# Editing a nanobody against phosphoribosyl-AMP cyclohydrolase

The surface this nanobody covers has three parts: an N-terminal stretch mixing acidic and small hydrophobic residues, an arginine-bearing helix with the turn that follows it, and a short piece of strand. They belong to phosphoribosyl-AMP cyclohydrolase from Actinomycetota, an enzyme of histidine biosynthesis.

Target sequence: MSDIEGVAPGEAVSVDVVAFGPDGLVPAVVVDEDDQVLMLAYMDAEALRRTLRDGRTWFYSRSRRTYWAKGETSGAVQEVRSVTTDCDGDALLVRVRQRGVGACHTGAWSCFMHPVLGQS

Starting nanobody: QVQLVESGGGMVQPGGSLRLSCAASGFTFSEYNMSWVRRAPGKGPEWVSYIAIFGGLTIYADSVKGRFTISRDNAKNTLYLQMNSLKPEDTALYYCARGDYKELYNAEYWGQGTQVTVSS

The two are predicted to dock like this:
């Protein structure tokens, strides 16, 4: 038994500063290396843990009630560069290197492709 | 059996550089996050740096930020720590640690360590 057992990288401060909502979720805004917004999805504490462990994005699907690793099947993996919270800790900014054709299931680089008409 | 063998330590003057290596065997290296931990004389263990499975996510203790760089070569099953601008307070036994699959802050396995001594 070594006395270095239990000394861990990055104390769970990042998880502790995250203010998960009543449903246990936090929105995660994913941006590329040029800070272009790619997508928004949700993480619970376990999805965040997996994201930090792997260095790739993991999300929780509310509709499917299961975890998913972005790009695991398609190869459009989002390799994490940083994870930060906003000032209240109730949203995450996740900067990634987007692999493959893009972040959107439609094949687009970003999911935010269509303007909302009528108001600005 | 899981083995981690650190090397590359030595004696160096303040301001000098060293590159530590950790040779891993007995497990699938590319599937684990990895860390460097150090123990200074008369002190408890201190986490130094962390690298996720996808090696683009790296984390550093404040005391080493900007001076140390963690990296990994999954093809060679090797973890590295480049240490620049070394200071006397960096004197320590440096251990390579394999992360706990379940917890970011728990190391399951570590090597014998390699001694780094920074002295004028």
């Amino acid at each position: 038994m070594s006395d270095i057992e239990g000394v861990a990288p990055g104390e769970a401060v990042s998880v502790d500063v995250v203010a998960f909502g009543p449903d246990g979720l936090v929105p995660a805004v994913v941006v590329d290396e040029d800070d272009q917004v790619l997508m928004l999805a949700y993480m619970d504490a376990e999805a965040l843990r997996r994201t930090l462990r792997d260095g790739r994005t993991w999300f929780y699907s509310r509709s499917r009630r299961t975890y998913w690793a972005k790009g695991e099947t398609s190869g459009a993996v989002q390799e994490v560069r940083s994870v930060t919270t906003d000032c209240d800790g109730d949203a995450l900014l996740v900067r990634v290197r987007q692999r493959g054709v893009g972040a959107c299931h439609t094949g687009a680089w970003s999911c935010f492709m269509h303007p909302v008409l009528g108001q600005s | 059996q899981v083995q981690l063998v650190e090397s590359g330590g030595g004696m160096v003057q303040p301001g000098g550089s060293l590159r530590l290596s950790c040779a891993a065997s007995g497990f699938t290296f590319s599937e684990y996050n990895m860390s460097w931990v150090r123990r200074a004389p008369g002190k408890g263990p201190e986490w130094v740096s962390y690298i996720a499975i996808f090696g683009g996510l790296t984390i550093y203790a404040d005391s080493v930020k900007g001076r140390f760089t963690i990296s990994r070569d999954n093809a060679k099953n090797t973890l590295y720590l480049q240490m620049n601008s070394l200071k006397p307070e960096d004197t320590a036994l440096y251990y390579c640690a394999r992360g706990d699959y379940k917890e970011l802050y728990n190391a399951e396995y570590w090597g014998q360590g390699t001694q780094v001594t920074v002295s004028s």

Nothing here has been assayed: all structures and effects on binding are a model's predictions. Each mutant is compared with the template, the best design up to that point. Numbering runs sequentially along each chain, not by an antibody scheme. Target residues are marked as such, and all others belong to the binder.

## Gly56→Thr

What follows from giving this CDR2 glycine a side chain? Predicted affinity rises. Gly56 only grazes target Val80 and Arg81, whereas Thr56 rests against target Glu79 and hydrogen-bonds through its backbone to target Arg81. Better engagement of the strand plausibly outweighs the backbone hydrogen bonds lost at Phe54 and Lys102. Thr56 joins the template.

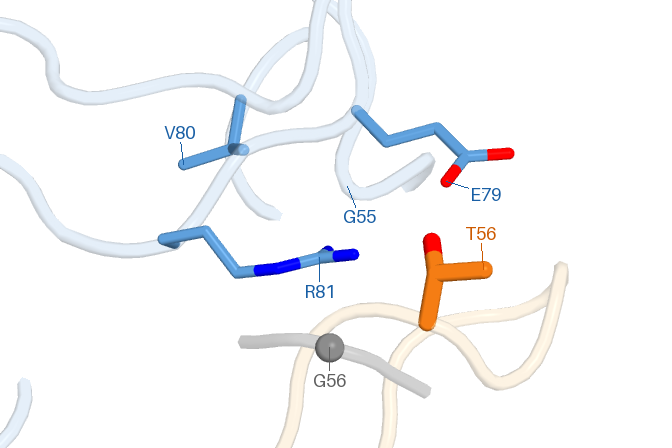
Gly56→Thr, with the old residue in gray, the new one in orange, and target Gly55, Glu79, Val80 and Arg81 in blue. Here and below, any dashes link polar atoms that lie close in one sampled model; the description keeps to bonds found in a majority of the models.

## Leu104→Arg

How does arginine fare in place of this CDR3 leucine? It is strongly disfavored by the calculation. Leu104 lies against target Arg49, Leu52 and Arg53 on the helix, but the mutant cannot be placed reliably. A positive charge probably sits poorly between two arginines, whose hydrocarbon stems can accommodate leucine.

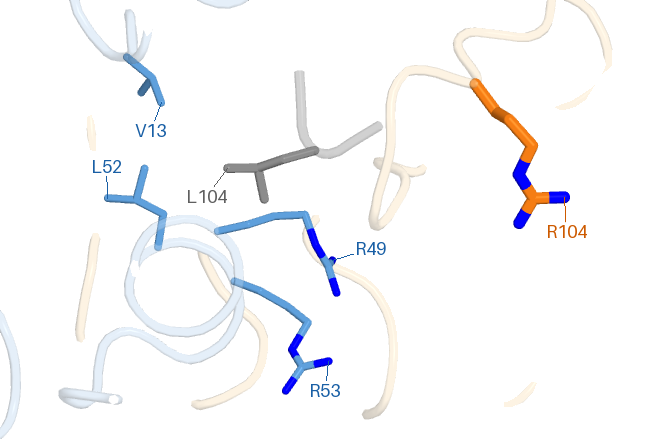
Leu104→Arg laid onto the template's pose, beside target Val13, Arg49, Leu52 and Arg53.

## Leu104→Gly

What if that side chain is removed instead? Predicted affinity falls sharply, and the model finds no dependable binding arrangement. Glycine adds no charge, so the two mutants together suggest that leucine's nonpolar bulk is itself useful beside the target helix. Leu104 stays.

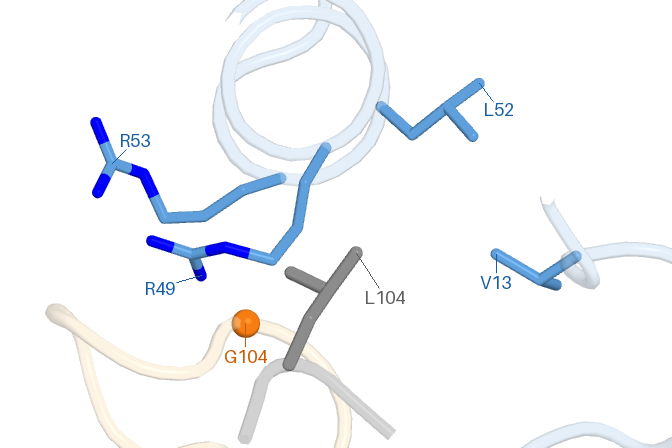
Leu104→Gly with target Val13, Arg49, Leu52 and Arg53.

## Ile53→Arg and Tyr101→Val

What do these CDR2 and CDR3 edits do together? The mutant is far less likely to bind, by the model. In the template, Ile53 touches target Arg53 and Asp54, sharing a backbone hydrogen bond with the former, while the backbone of Tyr101 bonds to target Arg49. The mutant's placement is uncertain. Repulsion from target Arg53 is plausible, but neither edit is tested alone, and neither is kept.

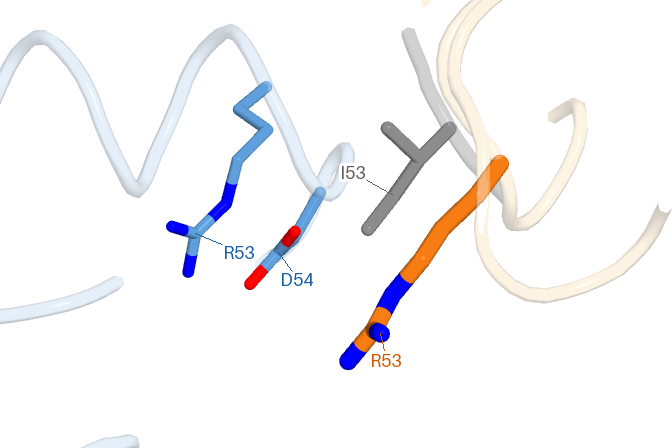
The binder's Ile53→Arg edit beside target Arg53 and Asp54.

## Ala52→Asp and Thr56→Ala

How does CDR2 respond to an added acid and a shortened side chain? The pair is predicted to be severely damaging. Ala52 sits against target Asp54 and Thr56 against target Glu79, but no trustworthy complex emerges for the mutant. Placing one carboxylate beside another may be costly, as may trimming the strand contact; the two effects cannot be separated.

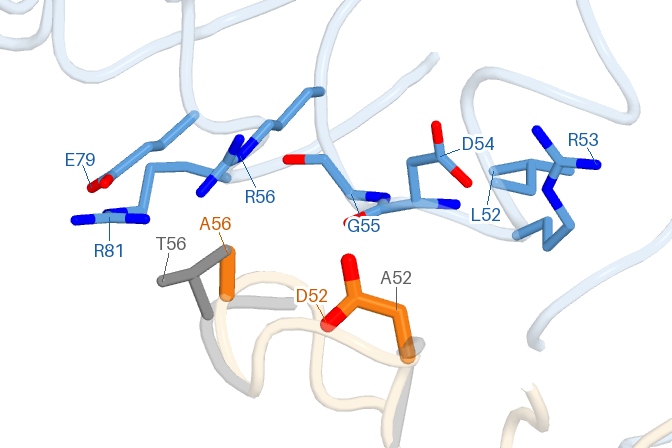
Ala52→Asp and Thr56→Ala laid onto the template's pose, with target Leu52 through Arg56, Glu79 and Arg81.

## Ile53→Trp

What does a much larger side chain do at binder position 53? It is expected to reduce affinity greatly. The model cannot settle on a complex, so nothing definite replaces isoleucine's contacts with target Arg53 and Asp54. The indole may be too bulky where the two backbones come close enough to hydrogen-bond.

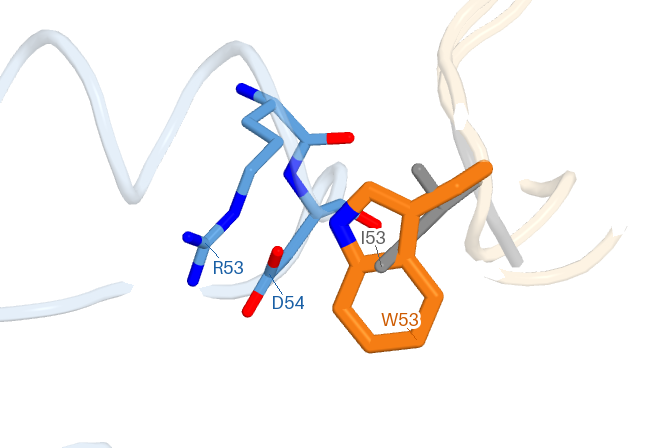
Ile53→Trp laid onto the template's pose, next to target Arg53 and Asp54.

## Phe54→Gly

What happens when the neighboring CDR2 residue loses its ring? The calculation heavily disfavors the edit. Phe54 leans on target Asp54 and Arg56, and the mutant has no well-defined docking position. Glycine probably gives up this coverage of the turn and may also loosen the loop.

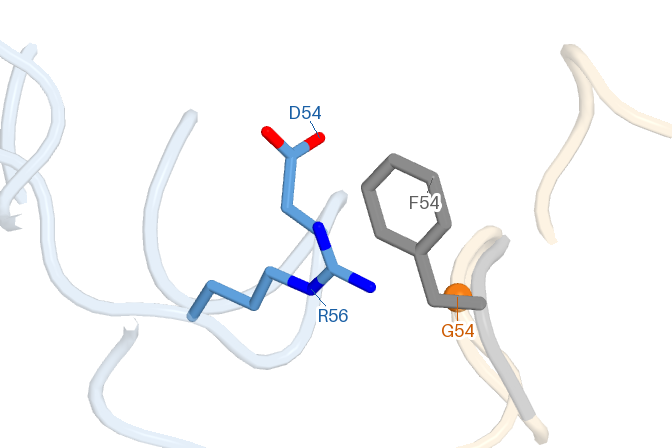
Phe54→Gly laid onto the template's pose, with target Asp54 and Arg56.

## Asn33→Pro

How does a proline in CDR1 fare? Predicted affinity rises greatly. Asn33 only brushes target Arg53, whereas the proline ring settles against it. The binder also shifts: Asp100 gains a salt bridge to target Arg49, Tyr101 trades its bond to that arginine for contact with target Val15, and Leu104 leaves target Leu52 and Arg53.

Proline may help by offering a nonpolar surface and stiffening the loop, though the shift makes the cause hard to isolate. Pro33 is carried forward with Thr56.

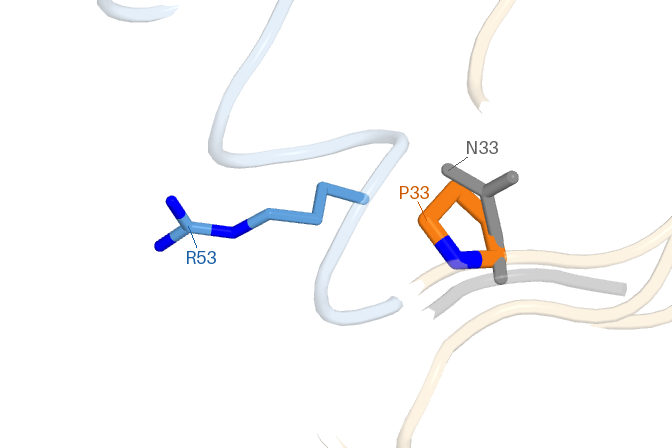
Asn33→Pro beside target Arg53.

## Phe54→Val

What does a smaller hydrophobic residue do at binder position 54? It is predicted to be highly damaging. Valine keeps contact with target Asp54, adds a backbone hydrogen bond to it, and touches target Gly55 and Glu79, but gives up target Arg56. Ala52, Ile53 and Thr56 each lose a contact, while Thr56 and Tyr105 gain others. This mixed exchange does not clearly explain so large an effect, although the ring's contact with target Arg56 may matter.

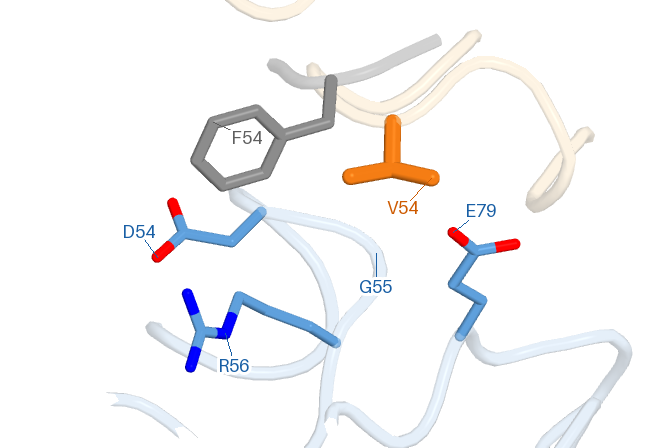
Phe54→Val with target Asp54, Gly55, Arg56 and Glu79.

## Lys102→Tyr

What comes of replacing this CDR3 charge with a ring? Predicted affinity is about the same. Both residues merely skim target Arg49, suggesting a peripheral position. Asp100 loses some contact with that arginine but keeps its salt bridge. The template retains lysine.

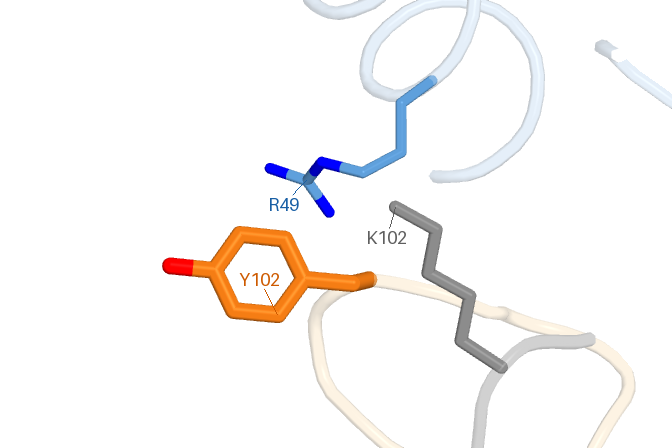
Lys102→Tyr near target Arg49, with the template laid onto the mutant's pose.

## Phe54→Lys

How does lysine fare at binder position 54? The model makes this mutant much less likely to bind. The ring's contacts with target Asp54 and Arg56 vanish, and lysine finds no lasting partner. Ala52 and Thr56 also lose contacts, although Tyr50 gains one with target Leu52. Taken with glycine and valine, this suggests that the turn prefers a broad, flat side chain.

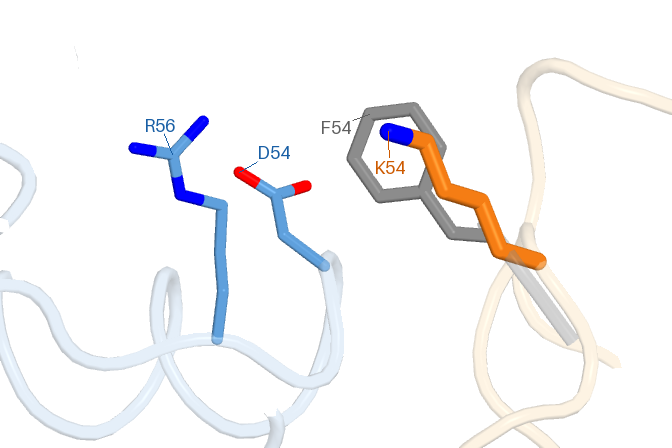
Phe54→Lys beside target Asp54 and Arg56.

## Glu31→Gln

What if this CDR1 acid is neutralized? The edit is predicted to be tolerated, with no clear change. Glu31 hardly reaches target Arg53, and glutamine makes no consistent contact, so the charge seems to contribute little. Framework Val37 gains contact with target Val7, but the edit is not adopted.

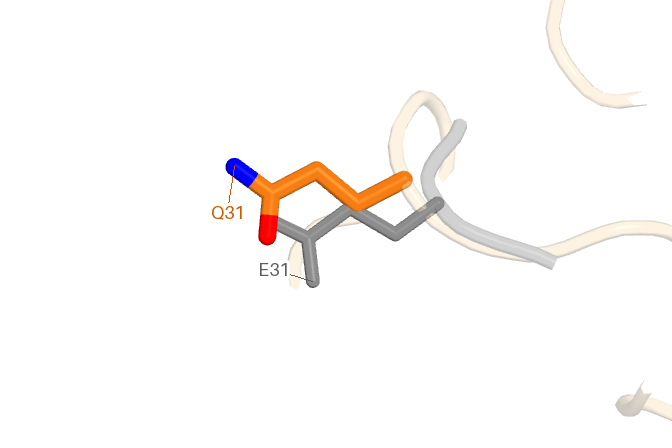
Glu31→Gln, with no target residue close enough to be drawn.

## Tyr50→Asp

What does an acid do in place of this CDR2 tyrosine? Predicted affinity falls steeply. Tyr50 hydrogen-bonds to the backbone of target Leu52, while the mutant yields no credible binding geometry. Aspartate is much shorter and normally cannot donate a side-chain hydrogen bond, so it probably cannot preserve that link.

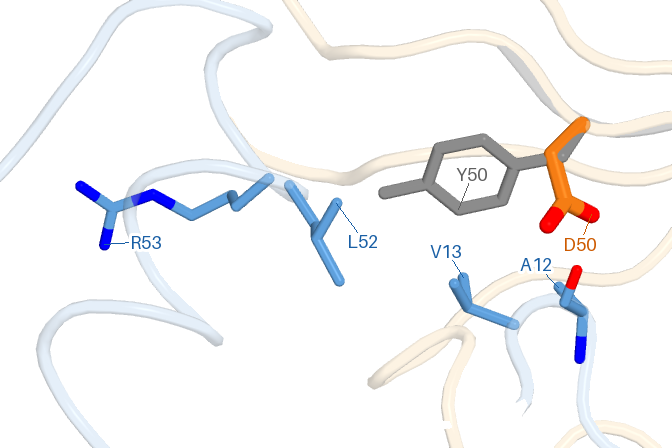
Tyr50→Asp laid onto the template's pose, with target Ala12, Val13, Leu52 and Arg53.

## Ile53→Tyr

How does tyrosine compare with isoleucine here? It is strongly disfavored by the calculation. Isoleucine's fit against target Arg53 and Asp54 gives way to an unresolved complex. Tyrosine, tryptophan and the arginine of the double mutant are all longer and lack isoleucine's branch near the backbone, which suggests a need for a compact shape.

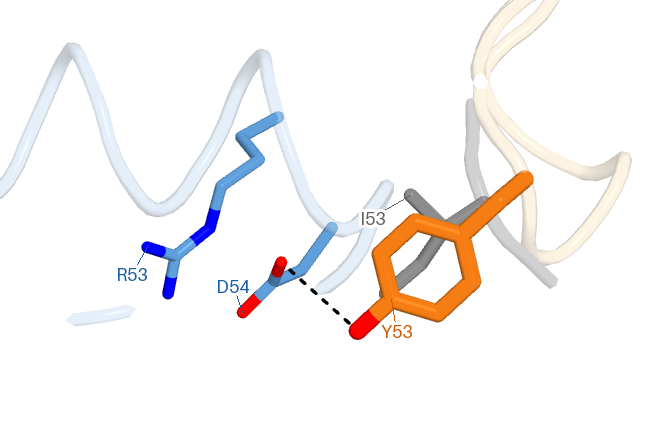
Ile53→Tyr beside target Arg53 and Asp54.

## Tyr105→Lys

What follows when this CDR3 tyrosine becomes lysine? The mutant is about as likely to bind, by the model. Tyr105 is only at the edge of target Val7, whereas Lys105 forms a backbone hydrogen bond with it and a salt bridge with target Asp16. The binder shifts, however, and Asp100 loses its salt bridge to target Arg49. Gains and losses appear to cancel, and the template stands.

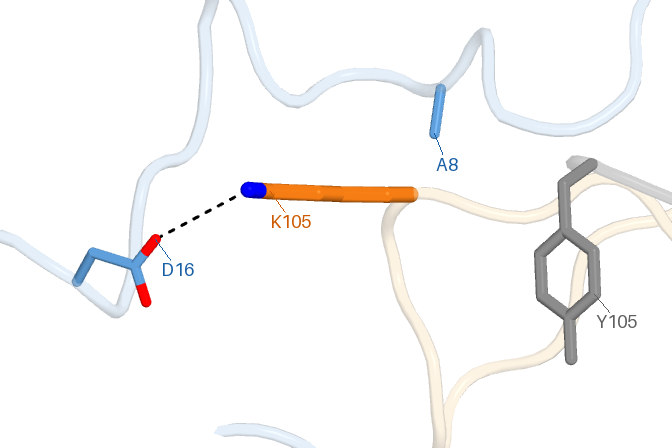
Tyr105→Lys with target Ala8 and Asp16, the template laid onto the mutant's pose.

## Tyr101→Glu and Tyr105→Phe

What happens when these two CDR3 tyrosines change at once? The pair is expected to enhance affinity. Glu101 gives up tyrosine's contact with target Val15 and bonds through its backbone to target Arg49. Phe105 nestles against target Pro9 and Val13, replacing a marginal contact with target Val7. As the binder shifts, Leu104 closes onto target Arg49 and Leu52 and Val37 meets target Val7, while Asp100 loses its salt bridge.

A ring without a hydroxyl plausibly suits the nonpolar patch, and glutamate may suit the basic helix, but neither edit can be credited alone. Both are kept.

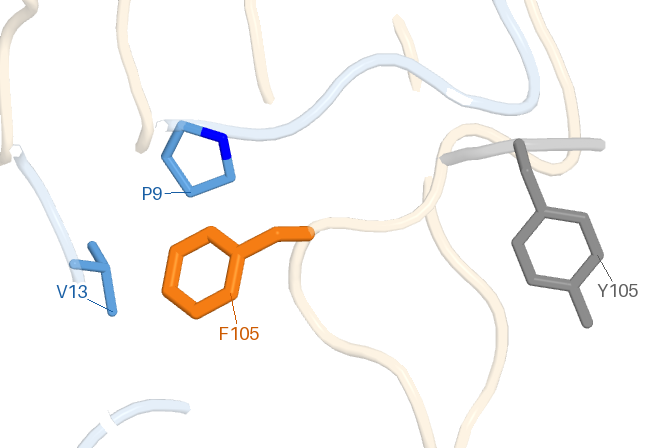
Tyr105→Phe with target Pro9 and Val13, the previous template laid onto the mutant's pose.

## What this target wants from a binder

The best design overall carries Asn33→Pro, Gly56→Thr, Tyr101→Glu and Tyr105→Phe, and the calculation favors it greatly over the start.

Final nanobody: QVQLVESGGGMVQPGGSLRLSCAASGFTFSEYPMSWVRRAPGKGPEWVSYIAIFGTLTIYADSVKGRFTISRDNAKNTLYLQMNSLKPEDTALYYCARGDEKELFNAEYWGQGTQVTVSS

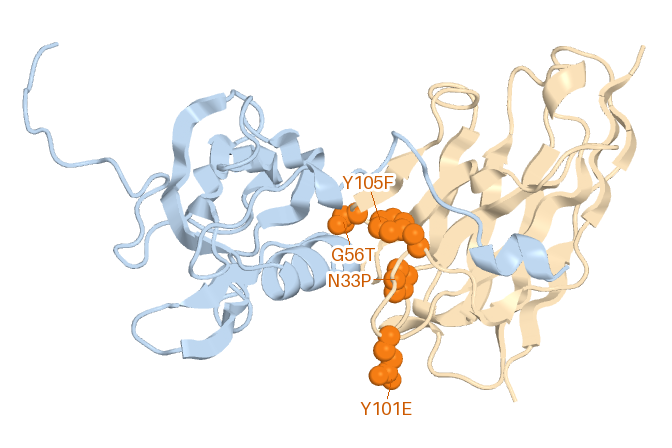
The final complex, with the target in pale blue, the binder in pale orange, and side chains that differ from the start as orange spheres.

Along the target's helix and turn, the predictions favor closely fitting, uncharged side chains: proline at binder position 33, a hydrogen-bonding tyrosine at 50, compact isoleucine at 53, an aromatic ring at 54 and leucine at 104. At the strand they prefer threonine to glycine at 56, beside Leu57, which spans target Leu52 and Val80.

The target's N-terminal stretch is met by Phe105, favored together with Glu101, and by the framework. Val37, Pro45, Trp47, Tyr95 and Trp110 supply nonpolar surface, and Arg39 forms a salt bridge with target Asp3, though no edit tests these framework positions.

The predictions argue against large aromatics at binder position 53, small or flexible replacements at 54, aspartate at 50, and arginine or glycine at 104. Aspartate at 52 is suspect, but only from a paired edit. Positions 31 and 102 appear more forgiving. Although this surface is rich in charges, the model mostly favors covering them with well-shaped nonpolar side chains.